The target was a putative quinol monooxygenase from Actinomycetes, possibly one domain of it: MSYVVRATWTSTADSVDVIGEVLRELAPLSRQEPGNELYVVHQEPNQPLVFHLFEVYTDEEAYRAHGESDHFQRLAVEKAIPILKSREREFHLTLDF

The starting nanobody, numbered sequentially rather than by an antibody scheme, was: QVQLQESGGGLVQPGGSLRLSCIASGRTSGVVELGWFRQVPGKERTFVSGIIARDDATYYVNSVKGRFTISRDRAKNTVYLQMNSLKPEDTAVYYCAAYVYSEERRYWGQGTQVTVSS

Structure prediction before any mutation:
Amino acid sequence: MSYVVRATWTSTADSVDVIGEVLRELAPLSRQEPGNELYVVHQEPNQPLVFHLFEVYTDEEAYRAHGESDHFQRLAVEKAIPILKSREREFHLTLDF
Amino acid sequence: QVQLQESGGGLVQPGGSLRLSCIASGRTSGVVELGWFRQVPGKERTFVSGIIARDDATYYVNSVKGRFTISRDRAKNTVYLQMNSLKPEDTAVYYCAAYVYSEERRYWGQGTQVTVSS
Repeated sequence: MSYVVRATWTSTADSVDVIGEVLRELAPLSRQEPGNELYVVHQEPNQPLVFHLFEVYTDEEAYRAHGESDHFQRLAVEKAIPILKSREREFHLTLDF
Repeated sequence: QVQLQESGGGLVQPGGSLRLSCIASGRTSGVVELGWFRQVPGKERTFVSGIIARDDATYYVNSVKGRFTISRDRAKNTVYLQMNSLKPEDTAVYYCAAYVYSEERRYWGQGTQVTVSS
């Protein structure tokens, strides 16, 4: 059973390039975390200001370690999150099918 | 809680300059980023420039790069926005903002009007 995070980062026309630059660096660093199983940044074709993050971690503690990482603190906490229009998160568990 | 007070707005001709100031007070130890947003009537506030509290790294939206400079004086708890080569499209109310990550909250000043008119 893995811990799923579905995040939505909403930017504006003025901030979208900064947010994109952050995610370009943040995504590969997040994938290198021992407890990260998947990190996929995606968008609806006609909503270029909205970034969806589909993230899977081995457990909730691995997700907490992601939030405490140097790369998350530097790129997300200090740079992107303060200028997002909104940030939403949903938490789920994988089912064993 | 964080209190923010802006000053330095005014009327200026295209090509002119203004320097905005923002004094931060209250419980500022949790602030991870300080910055400037602007708002044109009928539109949402949009990001202009930020300075990271830990290391003073700065960043800007593309429309102001090379024209605006954000800086801070840590001793005075003051953030500045030097605005050069001003254009009519820079006309807006400029808001100082401070983000406290542990609260997931952005604090705002009251705003200062910048008007660039030919």

All structures and binding outcomes here are computed predictions, with no affinity measurements behind them.

## Variant 1: E33S+Y99R

The predicted effect of E33S+Y99R was strongly negative, and the starting design remained the baseline. Glu33 in CDR1 had rested against target Pro82, and Tyr99 in CDR3 against target Ile81 and Pro82. The variant could not be docked with confidence. A charged arginine may suit this nonpolar loop poorly, but its effect could not be separated from the serine's.

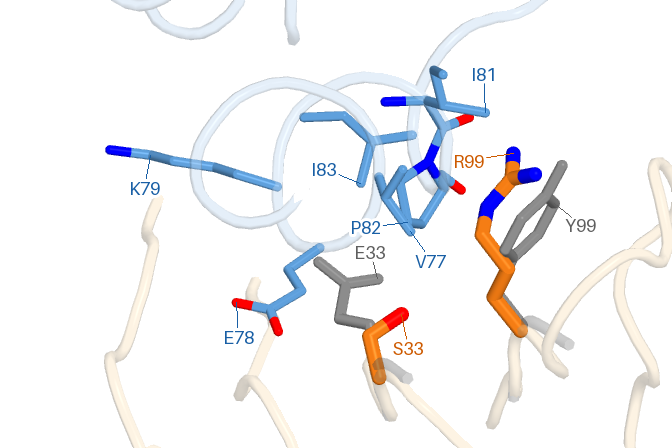
E33S+Y99R overlaid on the earlier pose near target Ile81 and Pro82, with old side chains gray, new ones orange and target residues blue. Here and below, any dashes link polar atoms that lie close in one sampled model; the description keeps to bonds found in a majority of the models.

## Variant 2: Y59Q+Y99F

Y59Q+Y99F gave a predicted gain and became the baseline. In CDR2, Gln59 kept the tyrosine's packing and backbone hydrogen bond with target Lys79 but no longer reached target Val18. Phe99 still covered target Ile81 and Pro82, so that packing needed no hydroxyl. Binder Glu104 gained a salt bridge to target Arg87, while binder Val32 eased off target Val77. Neither mutation could be credited alone.

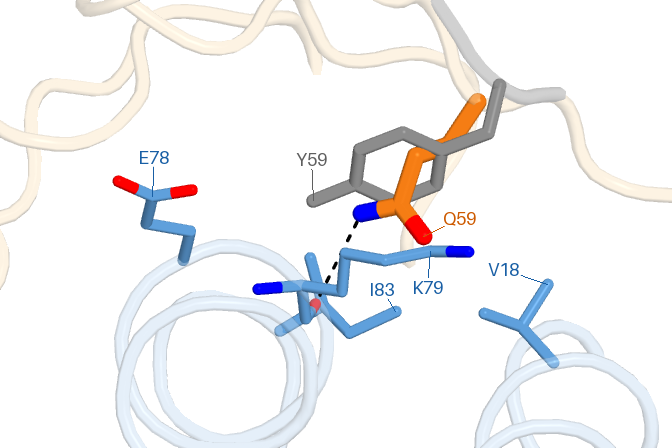
Y59Q beside target Val18, Glu78, Lys79 and Ile83.

## Variant 3: V32Y

V32Y was predicted to destabilize the complex severely and was dropped. Val32 in CDR1 had only grazed target Val77 and Pro82, yet tyrosine there left no reliable binding pose. The site probably lacked room for a large ring.

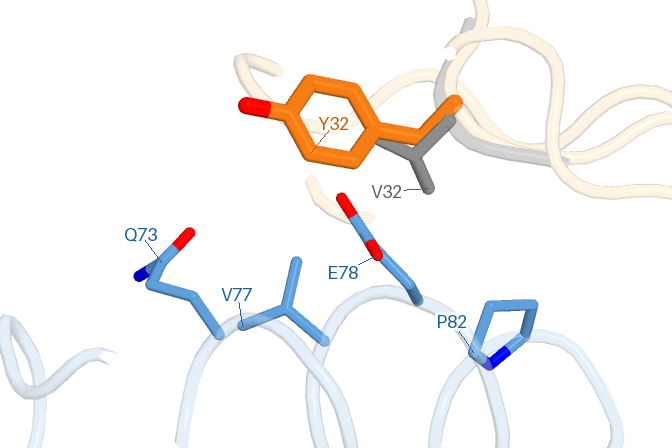
V32Y overlaid on the earlier pose near target Val77, Glu78 and Pro82.

## Variant 4: E33N

E33N outperformed the baseline in silico and was carried forward. Asn33 kept the glutamate's contact with target Pro82 and added a hydrogen bond to the backbone of target Glu78. A neutral amide can donate to a backbone carbonyl, which a carboxylate cannot, and removing a negative charge near Glu78 may also have helped. Binder Val32 settled back onto target Val77, while binder Gln59 lost its packing on target Lys79.

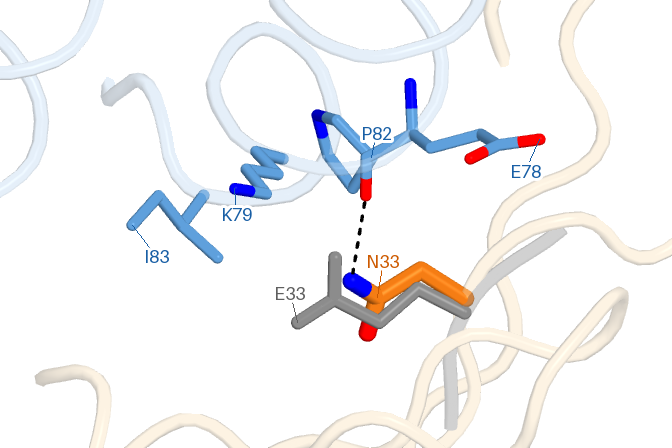
E33N with target Glu78, Lys79 and Pro82.

## Variant 5: V32M+Y101S

A large predicted loss followed V32M+Y101S, and the baseline stood. Met32 lay against target Val77 as the valine had, but Ser101 in CDR3 scarcely reached Val77, where the tyrosine had packed. Framework Thr46 also lost its hydrogen bond and packing with target Asp14. Serine was plausibly too small to cover this helix surface, though the methionine may have contributed.

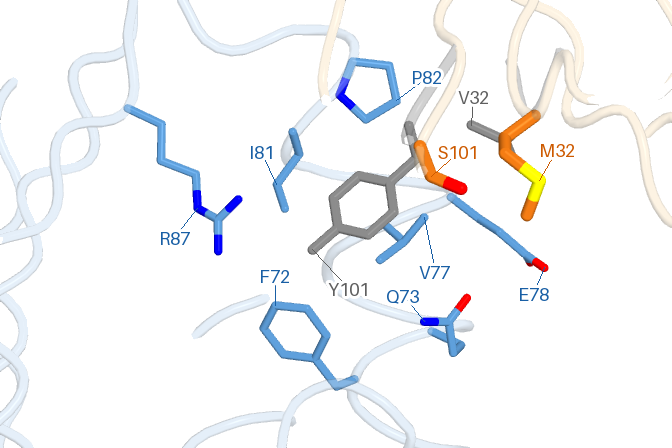
V32M+Y101S near target Phe72, Val77 and Ile81.

## Variant 6: I52F+Y101D

I52F+Y101D badly underperformed in silico and was set aside. Ile52 in CDR2 had lain against target Glu78 and Lys79, and binder Tyr101 against target Val77. No trustworthy pose emerged for the variant. Crowding by the phenylalanine and a carboxylate next to a nonpolar valine were both possible causes.

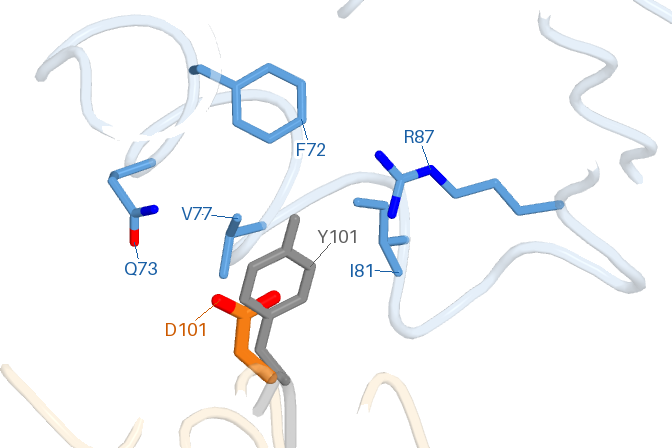
Y101D near target Phe72, Val77 and Ile81.

## Variant 7: V32I

For V32I the predicted effect was negative, so the valine stayed. Binder Ile32 packed against target Val77 just as Val32 had, and the contacts did not explain the loss. As with tyrosine, the added bulk may have fitted poorly.

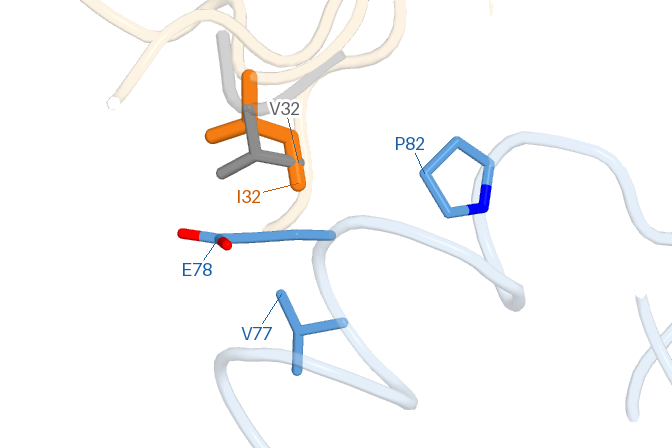
V32I beside target Val77, Glu78 and Pro82.

## Variant 8: Y101I

Y101I produced a predicted loss and was not kept. Binder Ile101 still met target Val77, so a nonpolar contact alone did not appear to be enough. The broad, flat tyrosine ring may have covered this surface better than a branched side chain.

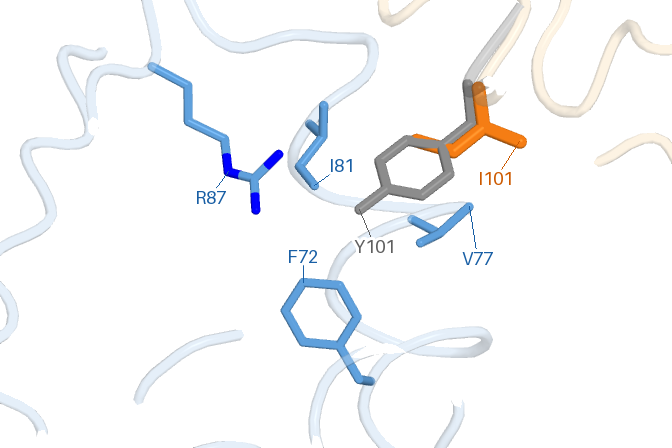
Y101I with target Phe72, Val77 and Ile81.

## Variant 9: I52K+Y101W

I52K+Y101W was predicted to destabilize the complex greatly, leaving the baseline unchanged. Binder Lys52 kept its packing on target Glu78 and Lys79 and added a hydrogen bond to the backbone of target Arg74. Binder Trp101 spread beyond target Val77 to Phe72 and Ile81, and binder Gln59 regained packing on Lys79. These extra contacts did not account for the result; burying a lysine or accommodating an indole may have cost more than they returned.

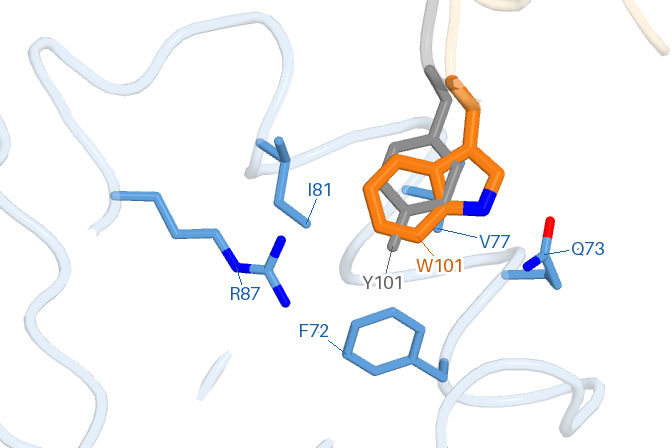
Y101W among target Phe72, Val77 and Ile81.

## Variant 10: V31I+Q59Y

The predicted effect of V31I+Q59Y was positive, and this variant became the baseline. Position 31 in CDR1 made no persistent target contact with either side chain. The restored Tyr59 kept the backbone hydrogen bond to target Lys79 and added packing against target Val18, Lys79 and Ile83. Framework Phe37 also reached Ile83, while binder Val32 loosened from target Val77. The ring's wider nonpolar coverage was a plausible cause, but it was not isolated, and the opposite swap had been part of variant 2's predicted gain.

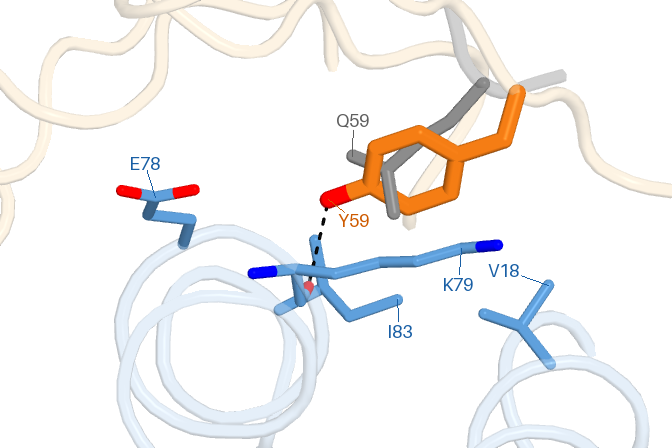
Q59Y beside target Val18, Lys79 and Ile83.

## Variant 11: V32A+F99L

V32A+F99L brought a large predicted loss and was discarded. Binder Ala32, like the valine, only brushed target Val77 and Glu78. Binder Leu99 held on to target Pro82 but lost the phenylalanine's contact with Ile81. Binder Arg106 gained a hydrogen bond to the Ile81 backbone, which apparently did not compensate. The missing ring was a reasonable suspect, though the alanine could not be excluded.

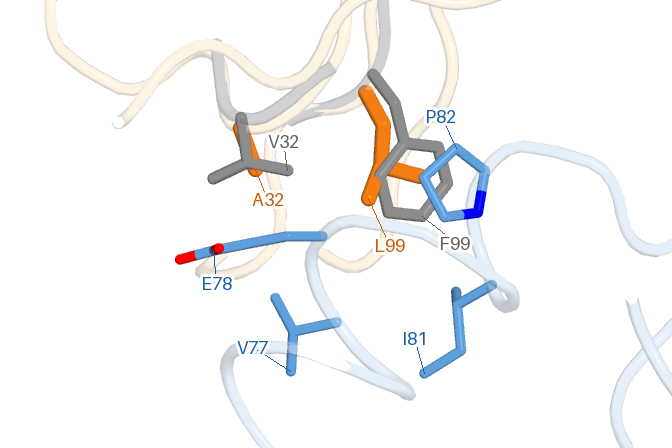
V32A+F99L with target Val77, Glu78, Ile81 and Pro82.

## Variant 12: R54W+Y101E

In silico, R54W+Y101E fell far below the baseline and was not adopted. Arg54 in CDR2 had packed against target Glu78 and formed a salt bridge with it, whereas the neutral Trp54 made only glancing contact. Binder Glu101 still touched target Val77, but placed a charge against a nonpolar side chain. Either change could have been costly.

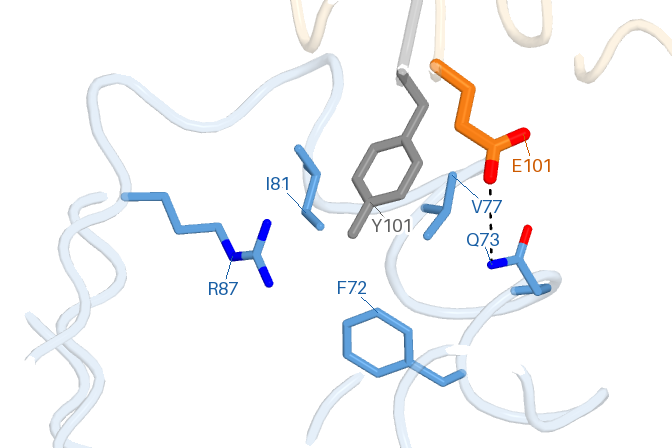
Y101E near target Phe72, Val77 and Arg87.

## Variant 13: Y101F+R106Y

Y101F+R106Y had a strongly negative predicted effect, and the baseline was retained. Binder Phe101 kept target Val77 and also reached Ile81. Arg106 in CDR3 had hydrogen-bonded to the backbone of target Pro82 and Leu84; Tyr106 bonded to that of Pro82 and Ile83 instead, and packed on Pro82. The lost Leu84 bond was one candidate cause, but the pair left the question open.

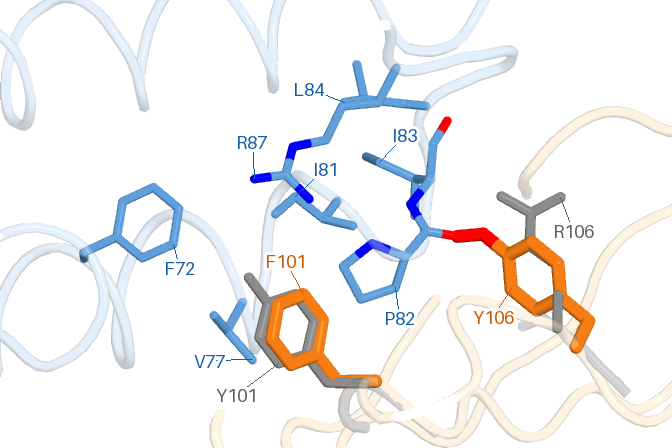
Y101F+R106Y along target Val77, Ile81, Pro82, Ile83 and Leu84.

## Variant 14: Y101R

Y101R underperformed the baseline in silico, so the tyrosine stayed. Binder Arg101 maintained packing on target Val77 and added a hydrogen bond to target Gln73, while binder Arg54 gained a salt bridge to target Asp70. The contacts offered no clear explanation. Exposed polar bonds compete with water and may have been worth less than the tyrosine's fit.

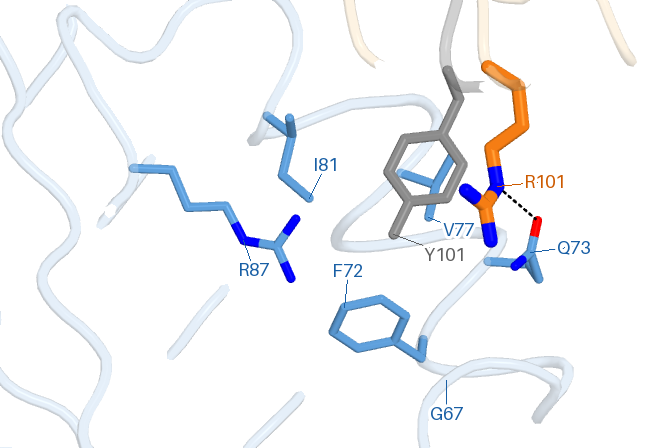
Y101R with target Phe72, Gln73 and Val77.

## Variant 15: R106Y

On its own, R106Y was predicted to destabilize the complex substantially and was rejected. Binder Tyr106 hydrogen-bonded to the backbone of target Pro82, Ile83 and Leu84 and packed on Pro82, and binder Val32 gained packing on target Glu78. Since the Leu84 bond survived, its absence was probably not the problem in variant 13. Arginine's charged guanidinium may simply suit backbone carbonyls better than a hydroxyl does.

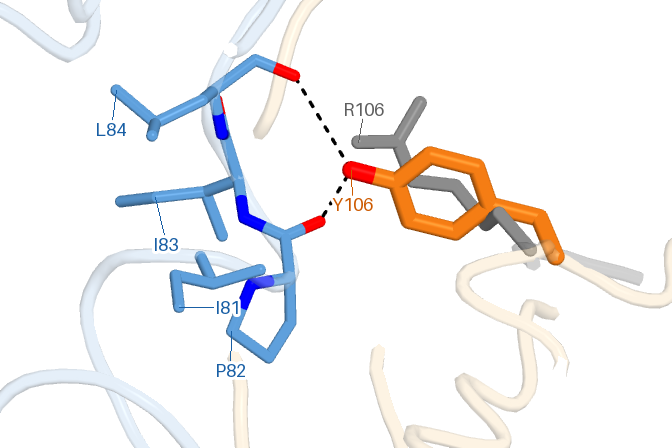
R106Y beside target Ile81, Pro82, Ile83 and Leu84.

## Variant 16: F99Y

F99Y was essentially neutral in the predictions, and the baseline kept phenylalanine. Both rings packed against target Ile81 and Pro82, which suggested that the ring mattered more than the hydroxyl. Binder Glu104 lost its salt bridge to target Arg87 at no evident cost.

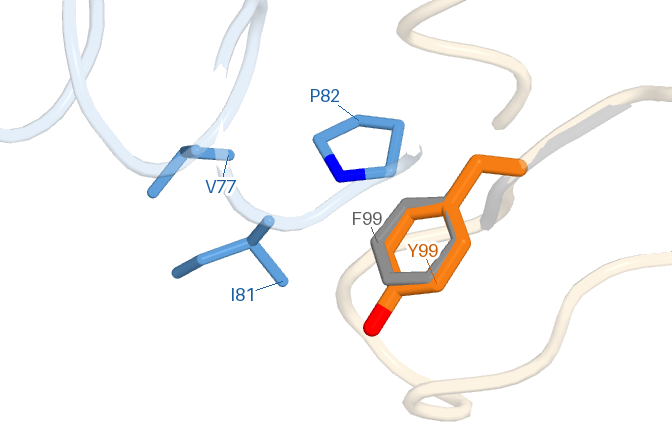
F99Y against target Val77, Ile81 and Pro82.

## Variant 17: V32I+F99L

The predicted loss for V32I+F99L was large, and neither mutation was kept. Binder Ile32 packed on target Val77, which the valine had only skimmed, but binder Leu99 again lost target Ile81 while retaining Pro82. Binder Glu104 lost its salt bridges to target Arg87 and Arg89. V32I alone had been less damaging on an earlier baseline, hinting that the leucine added to the penalty.

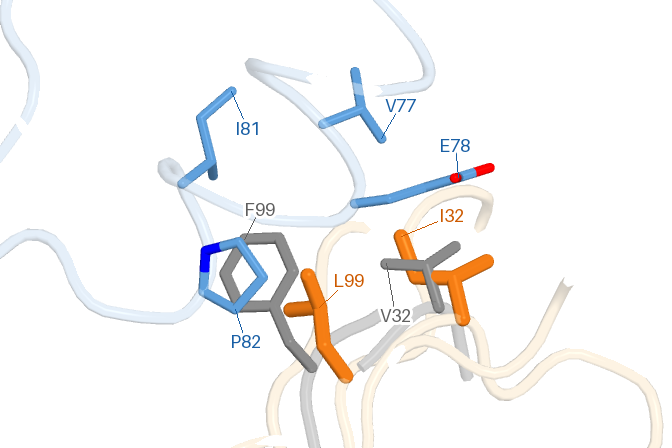
V32I+F99L near target Val77, Ile81 and Pro82.

## Variant 18: Y59Q+Y101L

Y59Q+Y101L underperformed in silico by a wide margin, and the baseline held. Binder Gln59 kept the backbone hydrogen bond to target Lys79 but gave up packing on Val18, Lys79 and Ile83. Binder Leu101 still touched target Val77. In the framework, Phe37 lost target Ile83 and Thr46 lost target Asp14. Removing both rings seemed to loosen the wider interface, although their shares were unresolved.

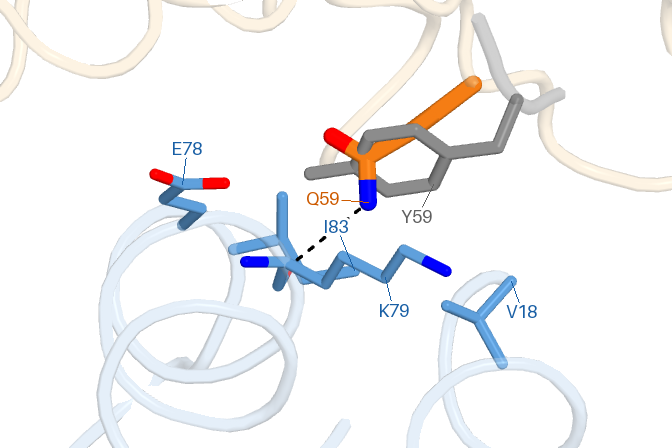
Y59Q with target Val18, Lys79 and Ile83.

## The final design and what the predictions favor

Variant 10 was the best design overall, carrying V31I+E33N+Y99F relative to the start, with position 59 back at tyrosine. It far outperformed the starting nanobody in silico, and its interface was modelled with confidence.

Its sequence was: QVQLQESGGGLVQPGGSLRLSCIASGRTSGIVNLGWFRQVPGKERTFVSGIIARDDATYYVNSVKGRFTISRDRAKNTVYLQMNSLKPEDTAVYYCAAFVYSEERRYWGQGTQVTVSS

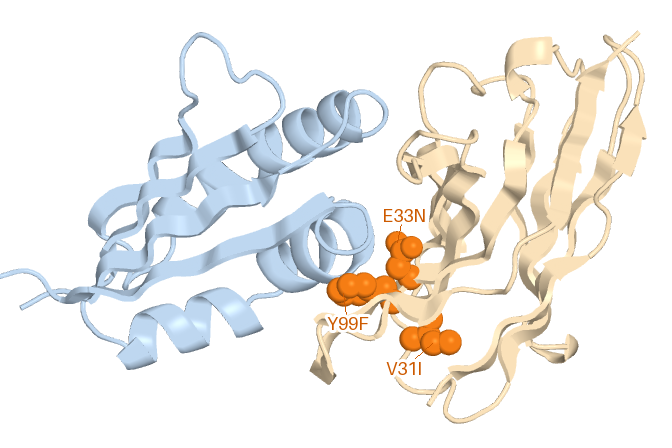
The final complex, with the target pale blue, the binder pale orange and side chains that differ from the start as orange spheres.

The predictions favor nonpolar cover for target Val77 and the Ile81 to Ile83 loop. Binder position 99 did best with phenylalanine or tyrosine over Ile81 and Pro82, and position 101 with tyrosine against Val77. Every variant replacing Tyr101 fared worse, though only isoleucine and arginine were tested alone. Tyr59, with framework Phe37 and Phe47, covered target Ile83, but the evidence for tyrosine over glutamine came only from paired mutations.

They also favor good hydrogen-bond donors facing the target's backbone: asparagine at binder position 33 for Glu78, and arginine at 106 for Pro82 and Leu84. Binder Ile52 and Arg54 flanked target Glu78 and were replaced only in pairs, each with a predicted loss. Binder Glu44 paired with target Lys85, Glu104 with Arg87 and Arg89, Thr46 and Val61 with Asp14, and Asn62 with Asp17; these binder positions were never mutated.

The predictions argue against enlarging binder Val32, trading the ring at 99 for leucine or arginine, putting a charge at 101, or replacing Arg106 with tyrosine. They favor side chains that match the local shape and chemistry, since extra contacts repeatedly came with weaker predicted binding.